The target is a bacterial CopG-like ribbon-helix-helix domain-containing protein.

Target sequence: MTAKITLNLPDEVYHQAELLAQQCHRSVSEILVETLENFLLPTAKPVSALSDSELIAQTQLRLQPVQEQRLSELLDRQQSGTIISVEREELQALIHIYEARLLRQAQALNEAVRRGLLEPLKG

Starting minibinder sequence: SREAHIERLKEFVRVLLQVMASGSAELASNNIKELVRVARAGLPDAKEIAIEVIREFIAKVESEETKEDARKLIRELQ

Modelled complex:
Amino acid sequence: MTAKITLNLPDEVYHQAELLAQQCHRSVSEILVETLENFLLPTAKPVSALSDSELIAQTQLRLQPVQEQRLSELLDRQQSGTIISVEREELQALIHIYEARLLRQAQALNEAVRRGLLEPLKG
Amino acid sequence: SREAHIERLKEFVRVLLQVMASGSAELASNNIKELVRVARAGLPDAKEIAIEVIREFIAKVESEETKEDARKLIRELQ
């Protein structure tokens, strides 16, 4: 069962999706759906089941810039001994998210190398 | 849970070692830096695990500059 919606996309967003679609030999619609699925749903598929485009995107998973800055700030407070208990709880939640992101990135990187999408050795 | 945290970290290490074994150690360099951030925030076991992975990375990279950068990361954890 699928739902149909009509979206008005900012020109810049559409252009970026179009570039990626051309690189991956996919439609803009397919790229948008894959992007939304990766963002909104827990990753249930093993990396072996991902399309090449999905896989490459997951090798580049990063925290959002705001989360990156906050993680760095909290780590500095922990090191300097100025972190308070509510901040310590926030740090643990961010670390949990960050670790899950790192594992997924590493799994995607390993699979991409296995598929020959990235060069495994230079020498 | 803490057990889930450690298991996730061990799986991450296993996967990184596979990447390095395939001859792509330089591809893992960003993940090594990010592992240090996790280890600084985490349990003492996370620091030991990170140091062991970084030592394997040093053994497999060719660049002396990259090896030295990685040695600095170990010193940050100690």

All structures and binding effects described here were predicted by computation, and none was measured in an experiment.

The substitution V15M, in the binder's first helix, was predicted to diminish binding relative to the starting design, which served as the baseline. Val15 had rested against the target's Ala106 and Asn110, whereas the methionine variant could not be placed on the target with confidence. A long, flexible side chain may fit poorly where compact valine sat, although there were no reliable new contacts to confirm this.

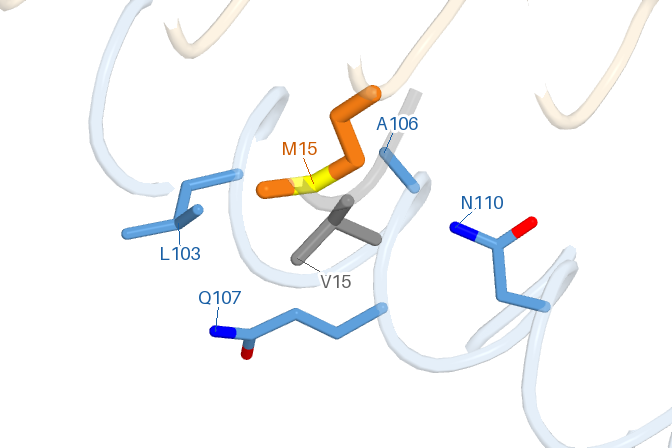
V15M beside target residues Leu103, Ala106, Gln107 and Asn110, with the old side chain in gray, the new one in orange and the target's residues in blue. Here and below, any dashes link polar atoms that lie close in one sampled model; the text counts only contacts that most of the models share.

Pairing V15F with the second-helix substitution N31S was predicted to be damaging. Phenylalanine put a bulky ring in place of Val15, while serine shortened Asn31, which had only grazed the target's Leu102, Gln105, Ala106 and Leu109. No dependable model of the complex emerged. Crowding at position 15 would agree with the methionine result, but the two substitutions could not be judged separately.

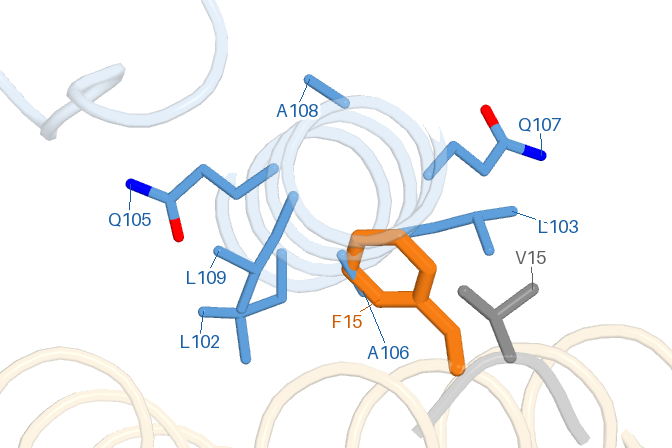
V15F, overlaid on the earlier design's pose, near target residues Leu103, Ala106 and Gln107.

E34Y, in the second helix, was predicted to weaken binding. Glu34 had lain against the target's Tyr98 and Leu102, neighbours that might seem to welcome an aromatic ring. With tyrosine there, however, the binder's placement became uncertain, so the contacts offered no explanation.

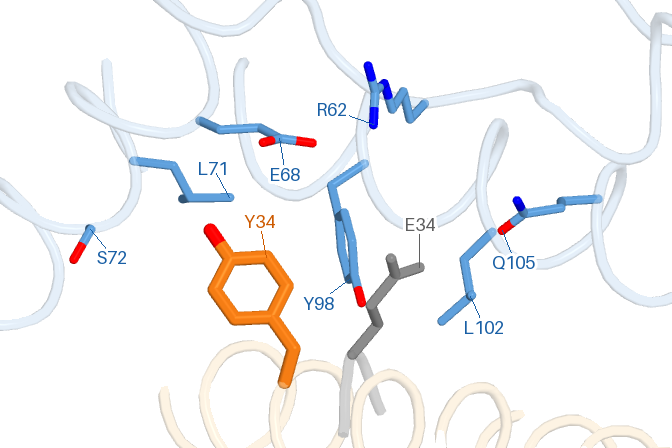
E34Y with target residues including Leu71, Tyr98 and Leu102.

For V19T, in the first helix, the prediction was diminished binding. Val19 had touched the target's Leu109 and Asn110, and the variant gave no trustworthy bound arrangement. Threonine has nearly the shape of valine but exchanges a methyl group for a hydroxyl, which suggests that added polarity beside the target's leucine was unwelcome.

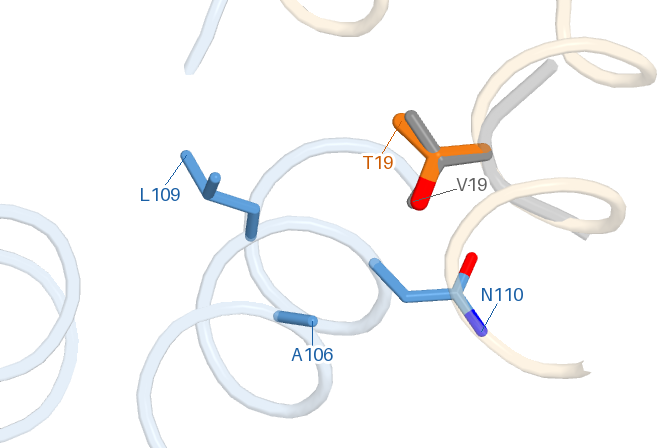
V19T near Ala106, Leu109 and Asn110 of the target.

A variant carrying E11T and V15S was predicted to be damaging. Both sites lay on the first helix, where Glu11 had met the target's Leu103 and Val15 its Ala106 and Asn110. The new contacts could not be modelled reliably. Small, polar serine may have given up useful nonpolar surface, although the threonine could also have contributed.

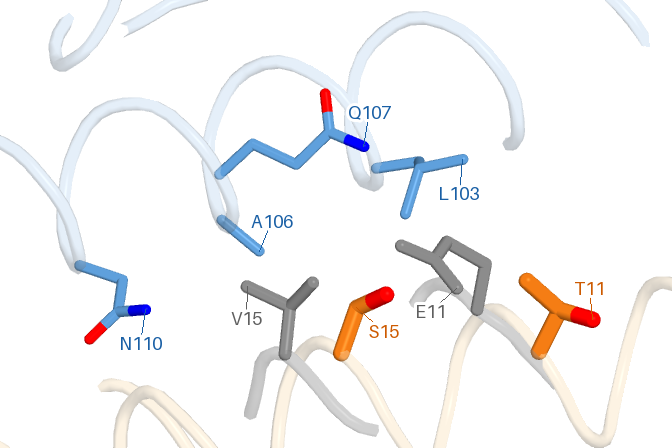
V15S and E11T alongside target residues Leu103, Ala106, Gln107 and Asn110.

F12I, in the first helix, was predicted to boost binding greatly, and this variant became the baseline. Phe12 had contacted the target's Leu102, Leu103 and Ala106; Ile12 kept both leucines and met Glu99 instead of Ala106. Elsewhere, the binder's Arg8, Leu16 and Asn31 gained contacts with the target's His96, Ala106 and Leu102, respectively, while the binder's His5, Val15 and Arg37 lost some packing. The smaller, branched side chain probably let the helices settle more comfortably while still covering the leucines. A hydrophobic patch does not always favour the largest hydrophobic residue.

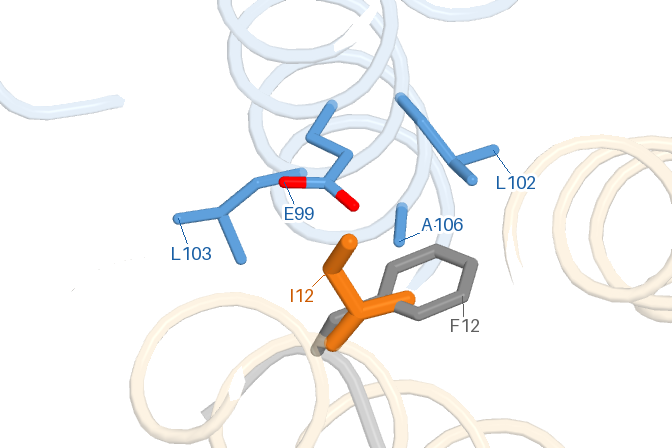
F12I among target residues Glu99, Leu102, Leu103 and Ala106.

Adding V19I and N31I to this baseline was predicted to diminish binding. Ile19 touched the same target residues as valine, Leu109 and Asn110, and Ile31 reached Gln105 and Ala106 as well as the Leu102 that asparagine had met. The binder gained some contacts elsewhere, but its Leu16 lost the target's Ala106 and its Leu35 lost Leu102. The added bulk may have displaced existing packing, though neither substitution could be singled out.

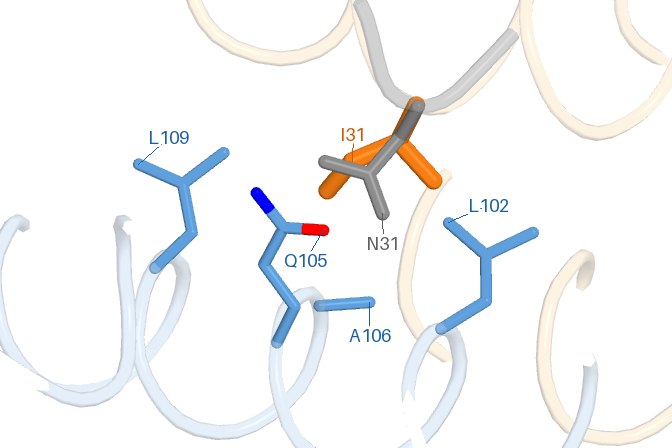
N31I facing the target's Leu102, Gln105, Ala106 and Leu109.

Together, E11M and G42Q were predicted to be advantageous, and both were carried forward. In the first helix, Met11 lay against the target's Leu103 as glutamate had, now offering that leucine an uncharged, greasy partner. In the second, Gly42 had made no consistent contact, whereas Gln42 reached the target's Gln92 and Ile95. Either change could plausibly have helped. The whole binder also shifted, gaining some contacts and losing others, so the credit could not be divided.

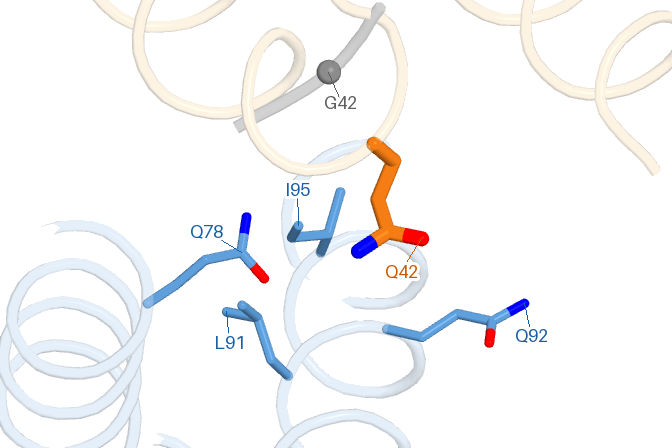
G42Q with target residues Gln78, Leu91, Gln92 and Ile95.

The first-helix pair R8G and I12V was predicted to be severely damaging. Arg8 had formed a salt bridge with the target's Glu99 and had both leaned on and hydrogen-bonded to His96; glycine kept none of this. Val12 retained the target's Leu102 but no longer reached Glu99 or Leu103. Both substitutions thus stripped away contacts, and glycine also tends to destabilize helices, so several causes may have combined.

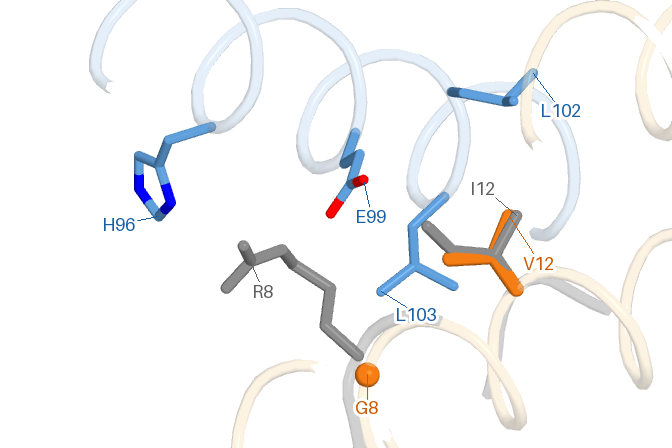
I12V and R8G near the target's His96, Glu99, Leu102 and Leu103.

A41E, in the second helix, was predicted to diminish binding sharply. Ala41 had shared a backbone hydrogen bond with the target's Gln78. Glu41 touched Leu75 and Gln78 but lacked that bond, and hydrogen bonds from the binder's Gln18 and Leu35 to the target's Asn110 and Tyr98 also disappeared. A larger, charged side chain may have been hard to accommodate without disturbing the rest of the interface.

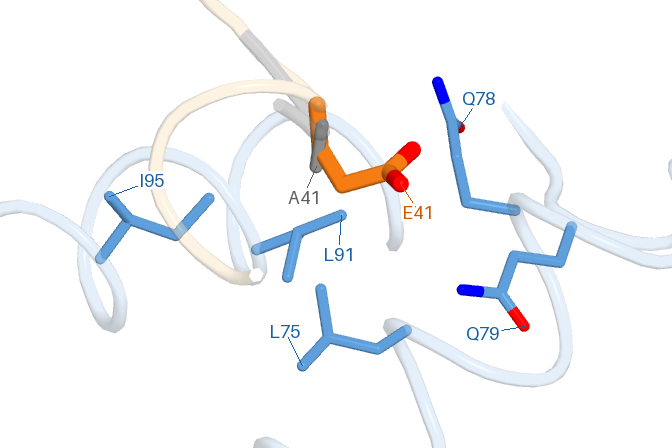
A41E beside target residues Leu75, Gln78 and Gln79.

With H5F, in the first helix, predicted binding fell steeply. His5 had rested on the target's Glu99 and formed a hydrogen bond with it, and the variant had no reliably modelled position on the target. Phenylalanine preserves a ring but has no side-chain nitrogen with which to bond to a carboxylate, so histidine's polar character was probably what mattered.

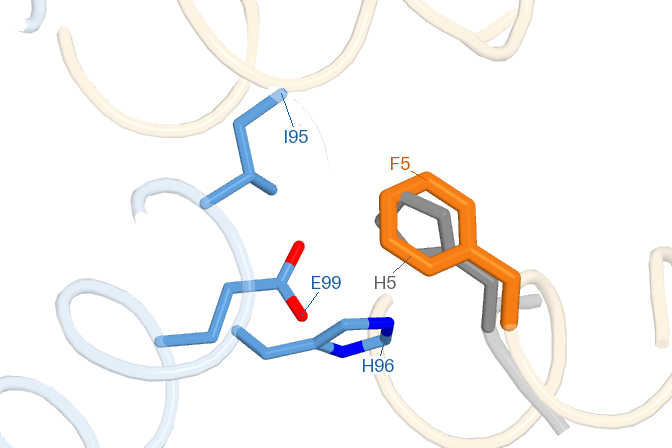
H5F next to Ile95, His96 and Glu99 of the target.

A41M was predicted to be highly damaging. Met41 preserved alanine's backbone hydrogen bond with the target's Gln78 and added contacts with Leu75 and Gln79. However, the binder's His5 lost its packing against the target's Glu99, and the binder's Leu35 lost the backbone bond with Tyr98. Since both charged glutamate and nonpolar methionine fared badly here, size seemed a likelier common cause than charge.

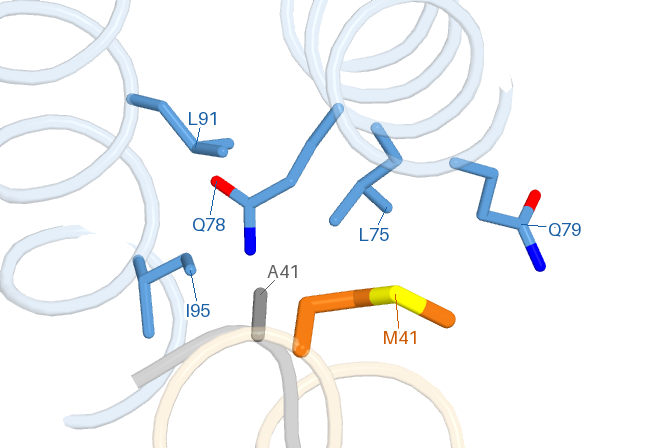
A41M with the target's Leu75, Gln78 and Gln79.

For I12E, in the first helix, a large loss of binding was predicted. Ile12 had nestled against the target's Glu99, Leu102 and Leu103, but the glutamate variant could not be positioned with any certainty. In the old arrangement, its negative charge would have faced two nonpolar leucines and another negative charge. That mismatch was a likely cause, although no dependable new contacts were available to check it.

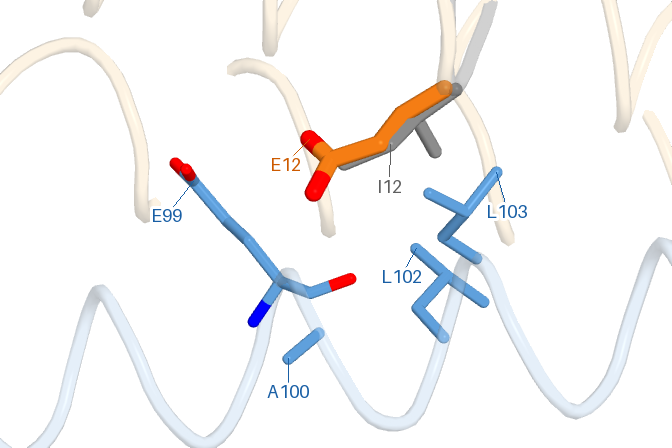
I12E, overlaid on the earlier design's pose, with target residues Glu99, Ala100, Leu102 and Leu103.

The second-helix substitution A39H was predicted to diminish binding substantially. Ala39 had only brushed the target's Glu99, while His39 hydrogen-bonded to it and pressed against both it and Ile95. Further contacts appeared elsewhere, but the binder's His5 and Leu35 both stopped packing against Glu99. The new histidine may have competed for a target residue that was already well engaged, making its hydrogen bond a poor trade.

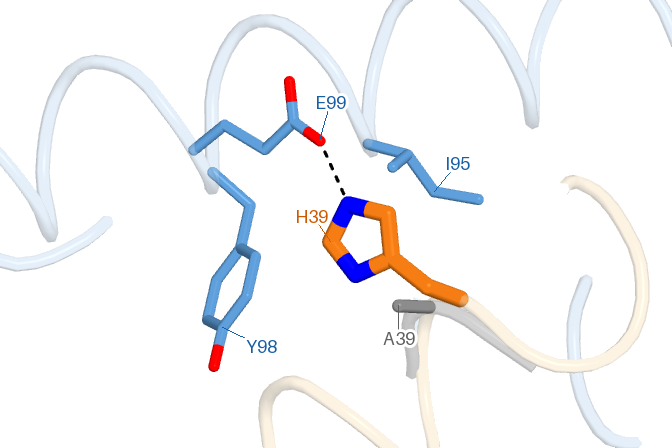
A39H near target residues Ile95, Tyr98 and Glu99.

S24F, in the loop between the binder's first two helices, was predicted to boost binding and joined the baseline. Ser24 had touched the target's Leu121 and shared a backbone-to-backbone hydrogen bond with it. Phe24 instead lay against the target's Val113, Glu119 and Pro120, and the binder's Val19 gained a contact with the target's Ala106. Valine and proline offer good nonpolar surfaces for an aromatic ring, and covering them apparently outweighed the lost bond.

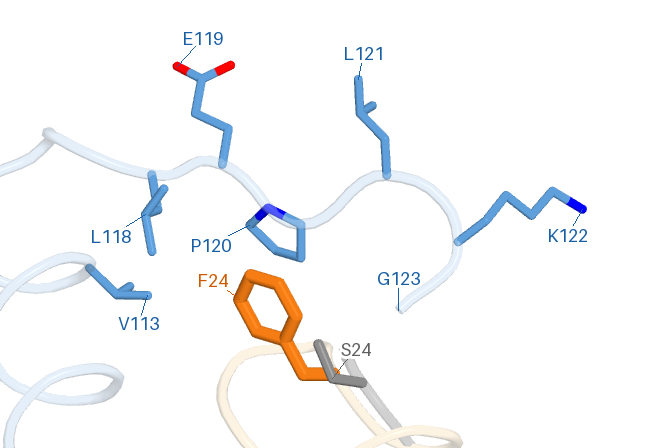
S24F among target residues including Val113, Glu119, Pro120 and Leu121.

L35I, in the second helix, was predicted to be damaging. Leu35 had contacted the target's Glu99 and Leu102 and made a backbone hydrogen bond with Tyr98. Ile35 still touched these residues but without the bond, and the binder's Arg8 lost its hydrogen bond to the target's His96. Isoleucine branches closer to the backbone than leucine, which may have altered how the helix sat even though the side chain's size was unchanged.

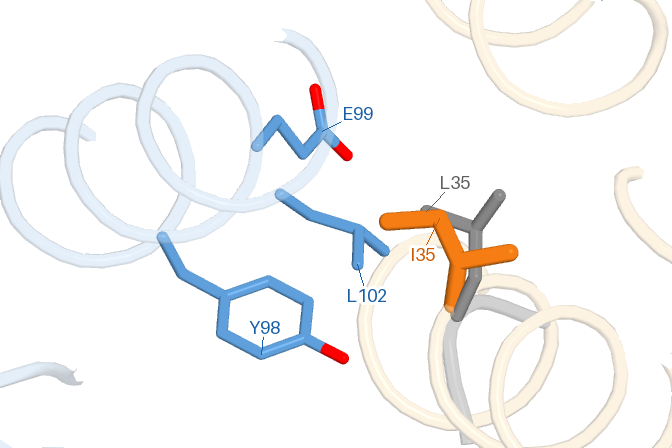
L35I against the target's Tyr98, Glu99 and Leu102.

Combining L27K and V38G, both in the second helix, was predicted to diminish binding greatly. Leu27 had only skimmed the target's Leu109, whereas Lys27 rested on it and hydrogen-bonded to Gln105. Val38 had sat against the target's Ile95 and Tyr98, but Gly38 made only faint contact with Leu75 and Ile95. The binder's His5, Arg8 and Leu35 also lost interactions. Removing valine's packing and loosening the helix was a plausible cause, although this variant did not isolate it.

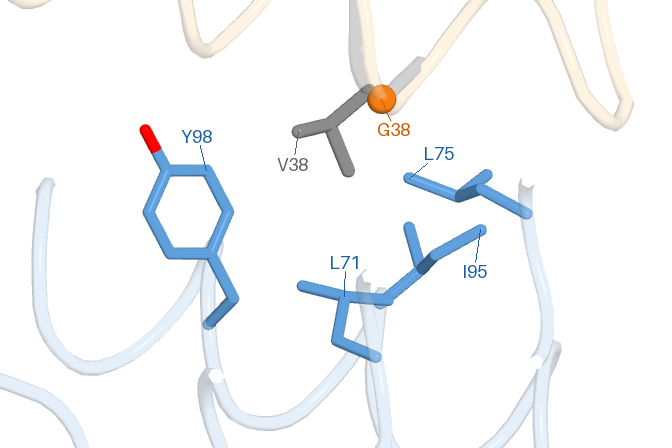
V38G near target residues Leu71, Leu75, Ile95 and Tyr98.

On its own, L27A was predicted to be tolerated, leaving binding about the same, and the baseline kept its leucine. Ala27 made no consistent contact with the target, so the glancing touch between Leu27 and the target's Leu109 probably contributed little. This made V38G the likelier source of the previous variant's loss, although tolerance of alanine does not establish tolerance of a charged lysine.

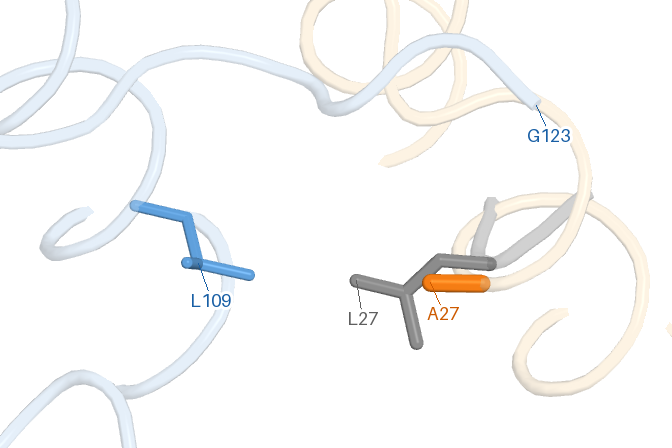
L27A with the target's Leu109 and Gly123.

The best design overall carried E11M, F12I, S24F and G42Q. It was predicted to bind far better than the starting design, and its interface was modelled with confidence.

Final minibinder sequence: SREAHIERLKMIVRVLLQVMASGFAELASNNIKELVRVARAQLPDAKEIAIEVIREFIAKVESEETKEDARKLIRELQ

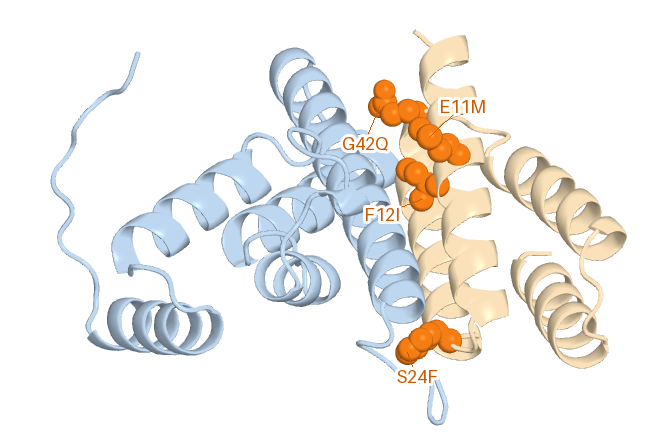
The whole final complex, with the target in pale blue, the binder in pale orange and the side chains that differ from the start as orange spheres.

Overall, the predictions favoured a binder that covered the target's helical surface from Ile95 to Leu109 with closely fitting nonpolar side chains. On the binder's first helix, this meant isoleucine rather than phenylalanine or glutamate at position 12, and valine at 15 and 19. On the second, it meant leucine at 35 and probably valine at 38. Polar interactions bordered this core, with the binder's His5 and Arg8 engaging the target's Glu99, and an aromatic ring at loop position 24 extended the interface to the target's Val113 and Pro120. The binder's Met11 and Gln42 were favoured as a pair, while position 27 did not need its leucine.

The predictions argued against enlarging the binder's Ala39 or Ala41, placing a negative charge at position 12, removing the hydrogen-bonding group at position 5, and probably putting glycine at 8 or 38. Several variants gained local contacts and still fared worse, so a substitution is best judged by its predicted effect on the whole interface.